# Reading a nanobody interface, mutant by mutant

The target is a molybdopterin-dependent oxidoreductase from Rubinisphaera, possibly a single domain of it.

Target sequence: MALTITTSDGQSALFDHAALCAFPADCQIEDVSRLFPRRKGRGLRLACLIDSLLSADETIEEVTLKSSSDDFEKRIAYELIADQAVLVYELHGQPLPESAGGPFRLLVPGTTVCGSAELDHCVNVKFLDRIELRLASQTS

Starting nanobody, numbered sequentially rather than by an antibody scheme: EVQLQASGGGLVQAGGSLRLSCAASRSGLDIFISGWYRQAPGKQRELVASIFRNGFELYPDSVKGRFAISRDNAENTVYLQMNSLKPEDTAVYYCNTQDKSGKQFWGQGTQVTVSS

Backbone model:
Amino acid sequence: MALTITTSDGQSALFDHAALCAFPADCQIEDVSRLFPRRKGRGLRLACLIDSLLSADETIEEVTLKSSSDDFEKRIAYELIADQAVLVYELHGQPLPESAGGPFRLLVPGTTVCGSAELDHCVNVKFLDRIELRLASQTS
Amino acid sequence: EVQLQASGGGLVQAGGSLRLSCAASRSGLDIFISGWYRQAPGKQRELVASIFRNGFELYPDSVKGRFAISRDNAENTVYLQMNSLKPEDTAVYYCNTQDKSGKQFWGQGTQVTVSS
């Protein structure tokens, strides 16, 4: 089971549980309940994951968060979630179970009811299996 | 059709070093991520090192500071330098690559055995 991340210039990467575990400690949130009191598990800061795929002069304009099993997607400007989004991928040392929204689940704090705003609870995608990144056309 | 050939395994005493190599069978493979995994009998496969096209490196805590991944783009080869080896590092080591479309290729394993 792997999370697929694609970029608008045609690149694609797969991340499994083992790869997510290997990210540096300062990218990991060992217990997401510290930020999301009703959630459990180990998470990875989304920005760390995305930065591992980018060249120094690339920036992300927009992300599309997808769950194939739910036939669901949410499109949002990356800057609205970049600093706070956490990918939950593990519970009790194992891949996040389906009962907890696994194998991957995105959490963003402080969102309003889904459907009410650009940044709303719809970004908290359960059963997340694909993230599509639209690259900005800028040079640095 | 793309084949990865892993080599460099063997028997070594605890505290010793080994260098594994992983060579792609043909040029022109547009490699995005390369890595090394290991699997001991009865255990799950685990990642021990990755290197990304942009130079970003990943290591789990169990090998951090002891293992170093590197690549030679001219020779389409990825290396794993393993230092300060311990008996718990004993496993079959597999190299893996992803091209930029996300397609994965796996090498056949090379046995590393660390005696106490």

All structures and binding effects here are model predictions, not experimental findings.

## L58A/G102Q

Q: Would L58A/G102Q strengthen the binder's grip on the target?

A: No, the predicted grip is far weaker. In the starting design, CDR2's Leu58 rests against target Ala22 and Phe23, while CDR3's Gly102 makes a backbone-to-backbone hydrogen bond with target Ser12. The mutant has no reliable bound arrangement. Alanine may leave a gap, or glutamine may crowd the backbone pairing.

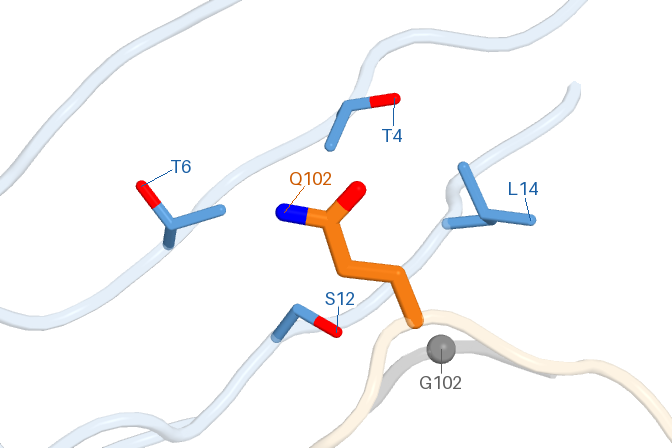
G102Q near target Thr4, Thr6, Ser12 and Leu14, with the old side chain gray, the new one orange and target residues blue. These views use one predicted model apiece and draw its polar contacts as dashes; some don't hold up in repeat predictions, and the text doesn't count them.

## F56L/L58N

Q: What's the binding verdict on F56L/L58N?

A: Unfavorable: much weaker predicted binding. CDR2's Phe56 lies against target Phe23, Pro24 and Ser52, so it shares Phe23 with binder Leu58. The mutant cannot be placed with confidence. Losing a ring and adding a polar amide could both undermine this largely hydrophobic patch.

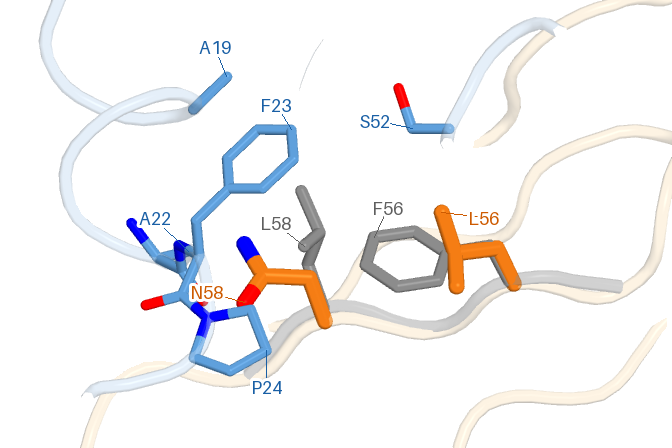
F56L/L58N laid onto the earlier design's pose, near target Ala19, Ala22, Phe23, Pro24 and Ser52.

## F56V

Q: Is binding lost with F56V?

A: Yes, predicted binding declines sharply, and no convincing complex emerges. This time the change stands alone. Valine is hydrophobic but short, and probably cannot span target Phe23, Pro24 and Ser52 as the ring does.

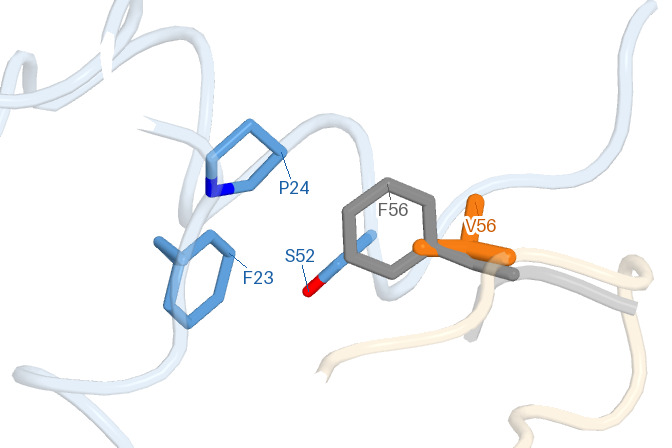
F56V beside target Phe23, Pro24 and Ser52.

## F52Y

Q: Would F52Y hurt how this binder sticks to the target?

A: Yes, it's predicted to hurt badly. CDR2's Phe52 nestles against target Phe15, Ser52 and Leu53, and with tyrosine the pose becomes uncertain. The only addition is a hydroxyl, suggesting that this site lacks either room or a hydrogen-bond partner for it.

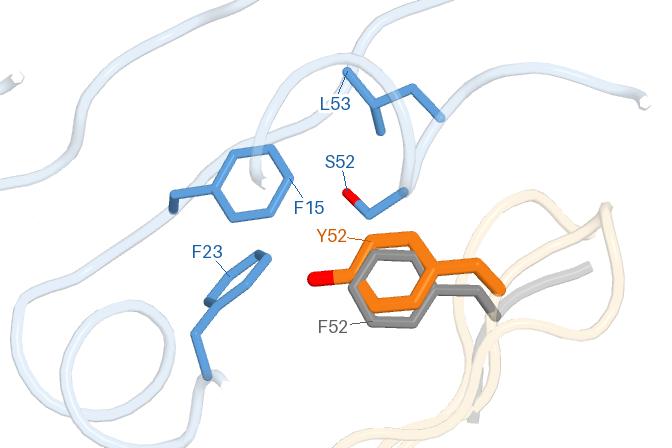
F52Y among target Phe15, Phe23, Ser52 and Leu53.

## F32S/L58W

Q: Does F32S/L58W bind more tightly than the current lead, still the starting design?

A: No, far less tightly in the model, with no dependable pose. CDR1's Phe32 covers target Gln11, Ser12, Ala13 and Leu53, and serine would give up most of that coverage. Tryptophan may also be too bulky beside target Ala22 and Phe23. Either could be responsible.

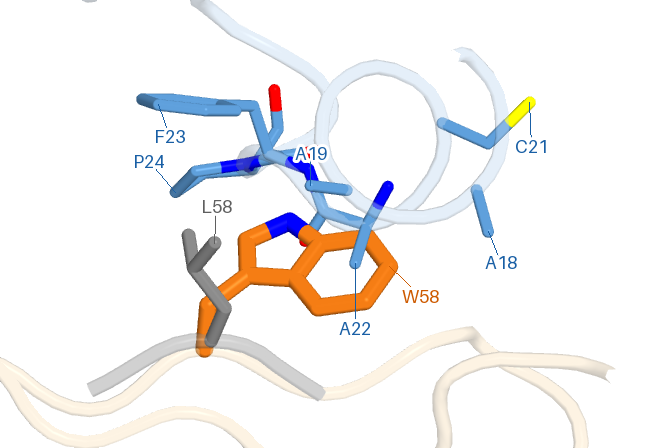
L58W laid onto the earlier design's pose, near target Ala18, Ala19, Ala22 and Phe23.

## L58I/S101D

Q: Would L58I/S101D strengthen the binder's grip?

A: Yes, it strengthens predicted binding. Ile58 keeps leucine's contacts with target Ala22 and Phe23 and adds Ala19. In CDR3, Ser101 only grazes target Ser12, and Asp101 only grazes Gly10 and Ser12. New hydrogen bonds join binder Asn54 to the backbone of target Asp51, and the backbones of binder Tyr59 and target Ala22. Isoleucine's branching may seat CDR2 better against the helix, though neither change is tested alone. This mutant becomes the current lead.

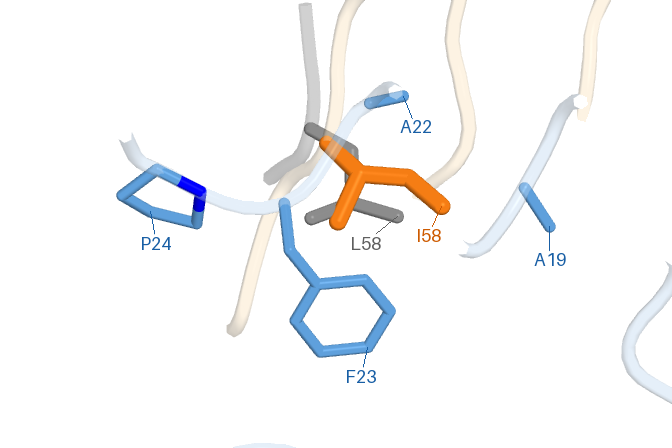
L58I beside target Ala19, Ala22, Phe23 and Pro24.

## F32A/R53D

Q: What's the binding verdict on F32A/R53D?

A: Unfavorable: the model expects far weaker binding and settles on no clear pose. Alanine removes the binder ring that covers target Gln11 through Ala13 and Leu53. CDR2's Arg53 hydrogen-bonds to target Gln11, which the shorter, oppositely charged aspartate may not reach. We cannot separate the two effects.

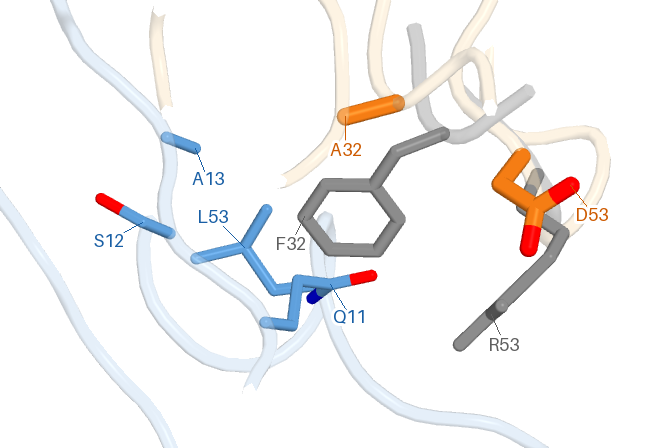
F32A/R53D near target Gln11, Ser12, Ala13 and Leu53.

## F52Y/R53D

Q: Is binding lost with F52Y/R53D?

A: Yes, predicted binding falls steeply, leaving no trustworthy complex. Binder Phe52's fit against target Phe15, Ser52 and Leu53 is at stake, as is binder Arg53's bond to target Gln11. Since F52Y alone is already damaging in the starting design, we learn little about aspartate.

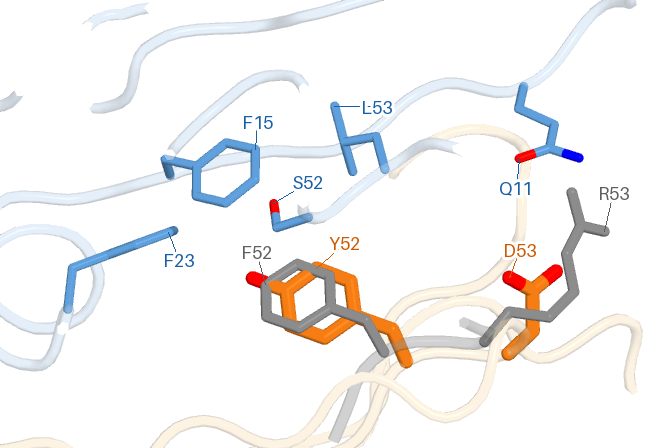
F52Y/R53D near target Gln11, Phe15, Phe23, Ser52 and Leu53.

## F56W/G102L

Q: Would F56W/G102L hurt how the binder sticks?

A: Yes, it's predicted to hurt greatly, and the pose is unresolved. Tryptophan may overfill binder Phe56's place against target Phe23, Pro24 and Ser52. Binder Gly102 just brushes target Ser12 and Leu14 in the current lead, and leucine could be too large there. Neither takes the blame alone.

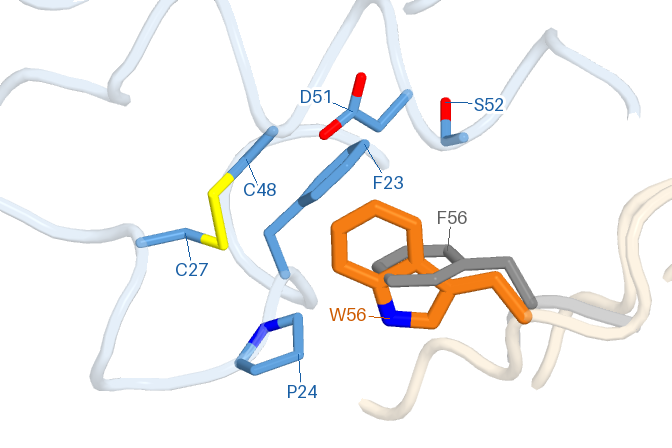
F56W near target Phe23, Pro24, Cys27, Cys48, Asp51 and Ser52.

## F56Y/Q98I

Q: Does F56Y/Q98I bind more tightly than the current lead?

A: No, it is expected to bind much less tightly, and its placement is unreliable. Tyrosine brings a hydroxyl to the binder ring facing target Phe23, Pro24 and Ser52. CDR3's Gln98 lightly touches target Ser12 through Leu14 here, and hydrogen-bonds to Leu14's backbone in the starting design. Isoleucine's side chain cannot do that, so both changes are suspects.

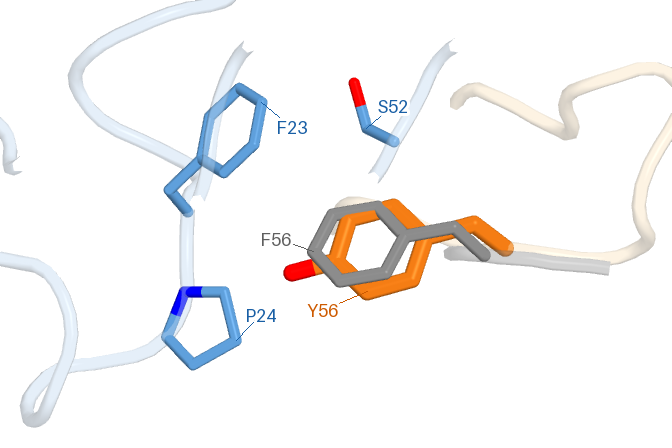
F56Y beside target Phe23, Pro24 and Ser52.

## I58N/D101S

Q: Would I58N/D101S strengthen the grip?

A: No, it greatly weakens the predicted grip, and no firm pose remains. Binder Asp101, only loosely touching target Gly10 and Ser12, reverts to serine, making this simply the starting design with Asn58. That points toward asparagine, whose amide is likely a poor substitute for isoleucine against target Ala19, Ala22 and Phe23.

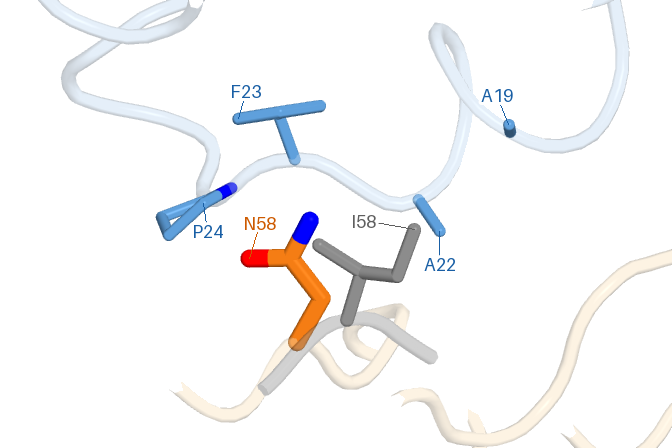
I58N beside target Ala19, Ala22, Phe23 and Pro24.

## F32L

Q: What's the binding verdict on F32L?

A: Favorable: stronger predicted binding. Binder Leu32 keeps target Ala13 and Leu53 but gives up Gln11 and Ser12, and binder Arg53 loses its hydrogen bond to Gln11. These losses do not explain the gain. Perhaps leucine fits the nonpolar spot more comfortably than a rigid ring. F32L joins the current lead.

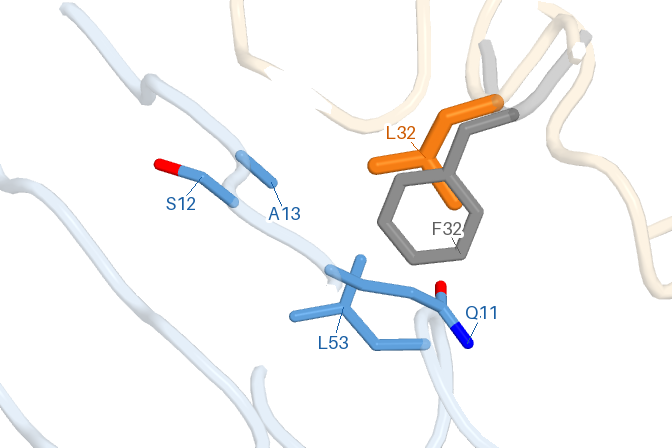
F32L near target Gln11, Ser12, Ala13 and Leu53.

## E57T/G102A

Q: Is binding lost with E57T/G102A?

A: No, the model predicts a gain. Ala102 keeps glycine's backbone hydrogen bond with target Ser12 and now fits against Ser12 and Leu14. CDR2's Glu57 has no lasting target contact, while Thr57 skims target Pro24. Framework Leu47 loses touch with target Ala18. A methyl group filling a small space beside the target strand is a plausible cause, but threonine may contribute. Both changes carry forward.

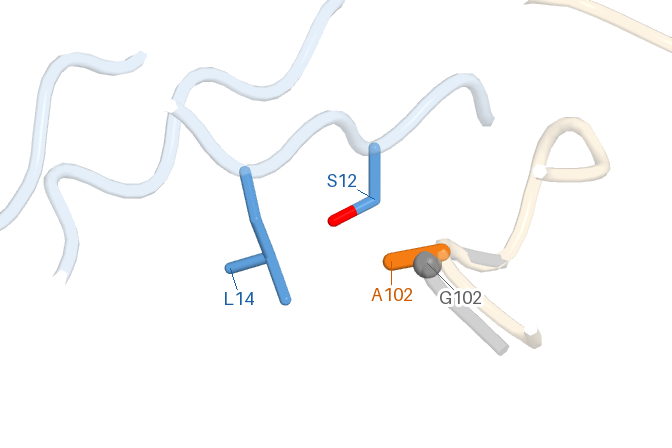
G102A beside target Ser12 and Leu14.

## F56L

Q: Would F56L hurt how the binder sticks?

A: Yes, it's predicted to hurt considerably. Binder Leu56 retains target Ser52 but loses Phe23 and Pro24. Binder Phe52 also loses target Leu53, although binder Leu47 regains target Ala18. As with valine, an aliphatic side chain seems unable to replace the broad face of the ring.

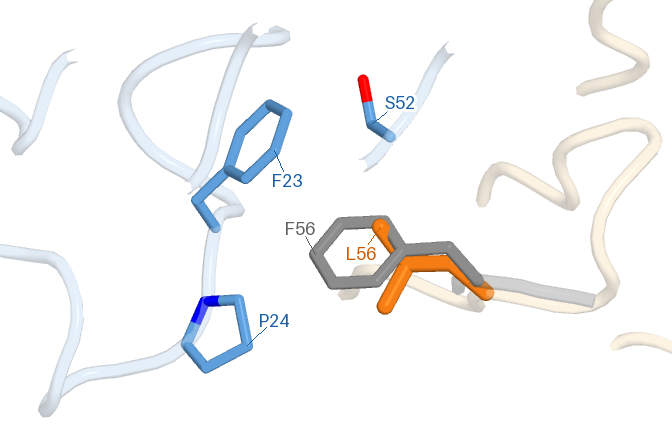
F56L beside target Phe23, Pro24 and Ser52.

## L32Y

Q: Does L32Y bind more tightly than the current lead?

A: No, less tightly, by prediction. Binder Tyr32 adds target Gln11 and Ser12 to leucine's contacts with Ala13 and Leu53, and hydrogen-bonds to Leu53's backbone. Binder Ala102 also picks up target Ala13. The added contacts do not account for the decline, but it echoes F32L: this position appears to prefer leucine to a ring.

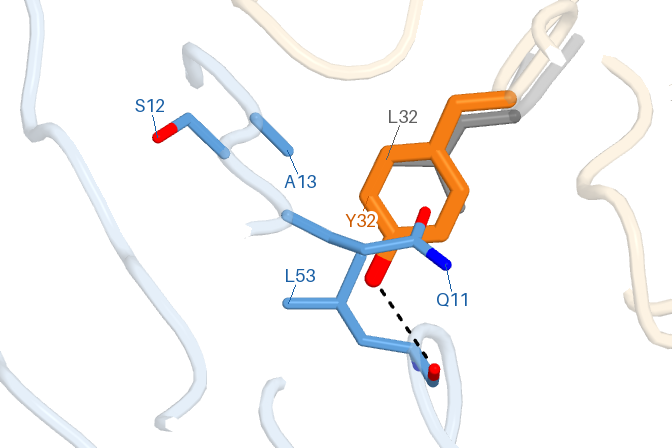
L32Y near target Gln11, Ser12, Ala13 and Leu53.

## What this target wants

The best design carries F32L/E57T/L58I/S101D/G102A. Its interface is confidently modelled, and its predicted binding is far better than the starting design's.

Final sequence: EVQLQASGGGLVQAGGSLRLSCAASRSGLDILISGWYRQAPGKQRELVASIFRNGFTIYPDSVKGRFAISRDNAENTVYLQMNSLKPEDTAVYYCNTQDKDAKQFWGQGTQVTVSS

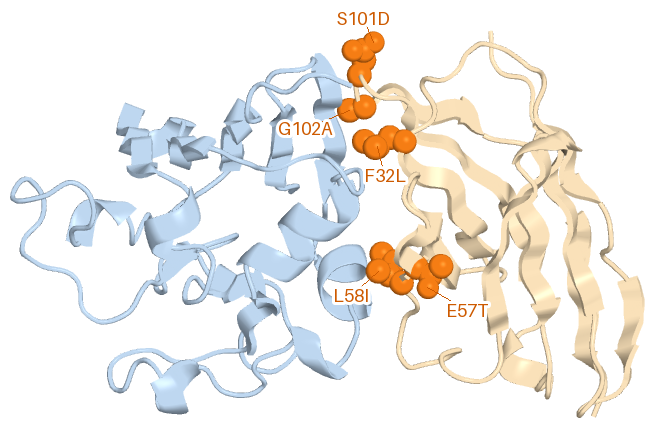
The final complex, with the target pale blue, the binder pale orange and side chains that differ from the start as orange spheres.

The predictions favor a closely fitted hydrophobic surface on the binder: Phe52 against target Phe15, Ser52 and Leu53; Phe56 against target Phe23, Pro24 and Ser52; Ile58 against target Ala19, Ala22 and Phe23; and Leu32 against target Ala13 and Leu53.

They also favor hydrogen bonds to the target's backbone. Binder Asn54 reaches target Asp51, Ser52 and Leu54, and binder Tyr59 pairs with target Ala22. Along the target strand, binder Gln98 bonds to Leu14, while binder Lys100 and the small Ala102 pair with Ser12. Binder Arg53's bond to target Gln11 is present again in the final model. The separate worth of binder Thr57 and Asp101 is unknown.

In the binder, the predictions argue against tyrosine at 52, valine or leucine at 56, asparagine at 58 and rings at 32. Very small residues at 32, aspartate at 53, larger rings at 56, alanine or tryptophan at 58, isoleucine at 98 and long side chains at 102 fare poorly too, but appear only in pairs, so those warnings are less certain.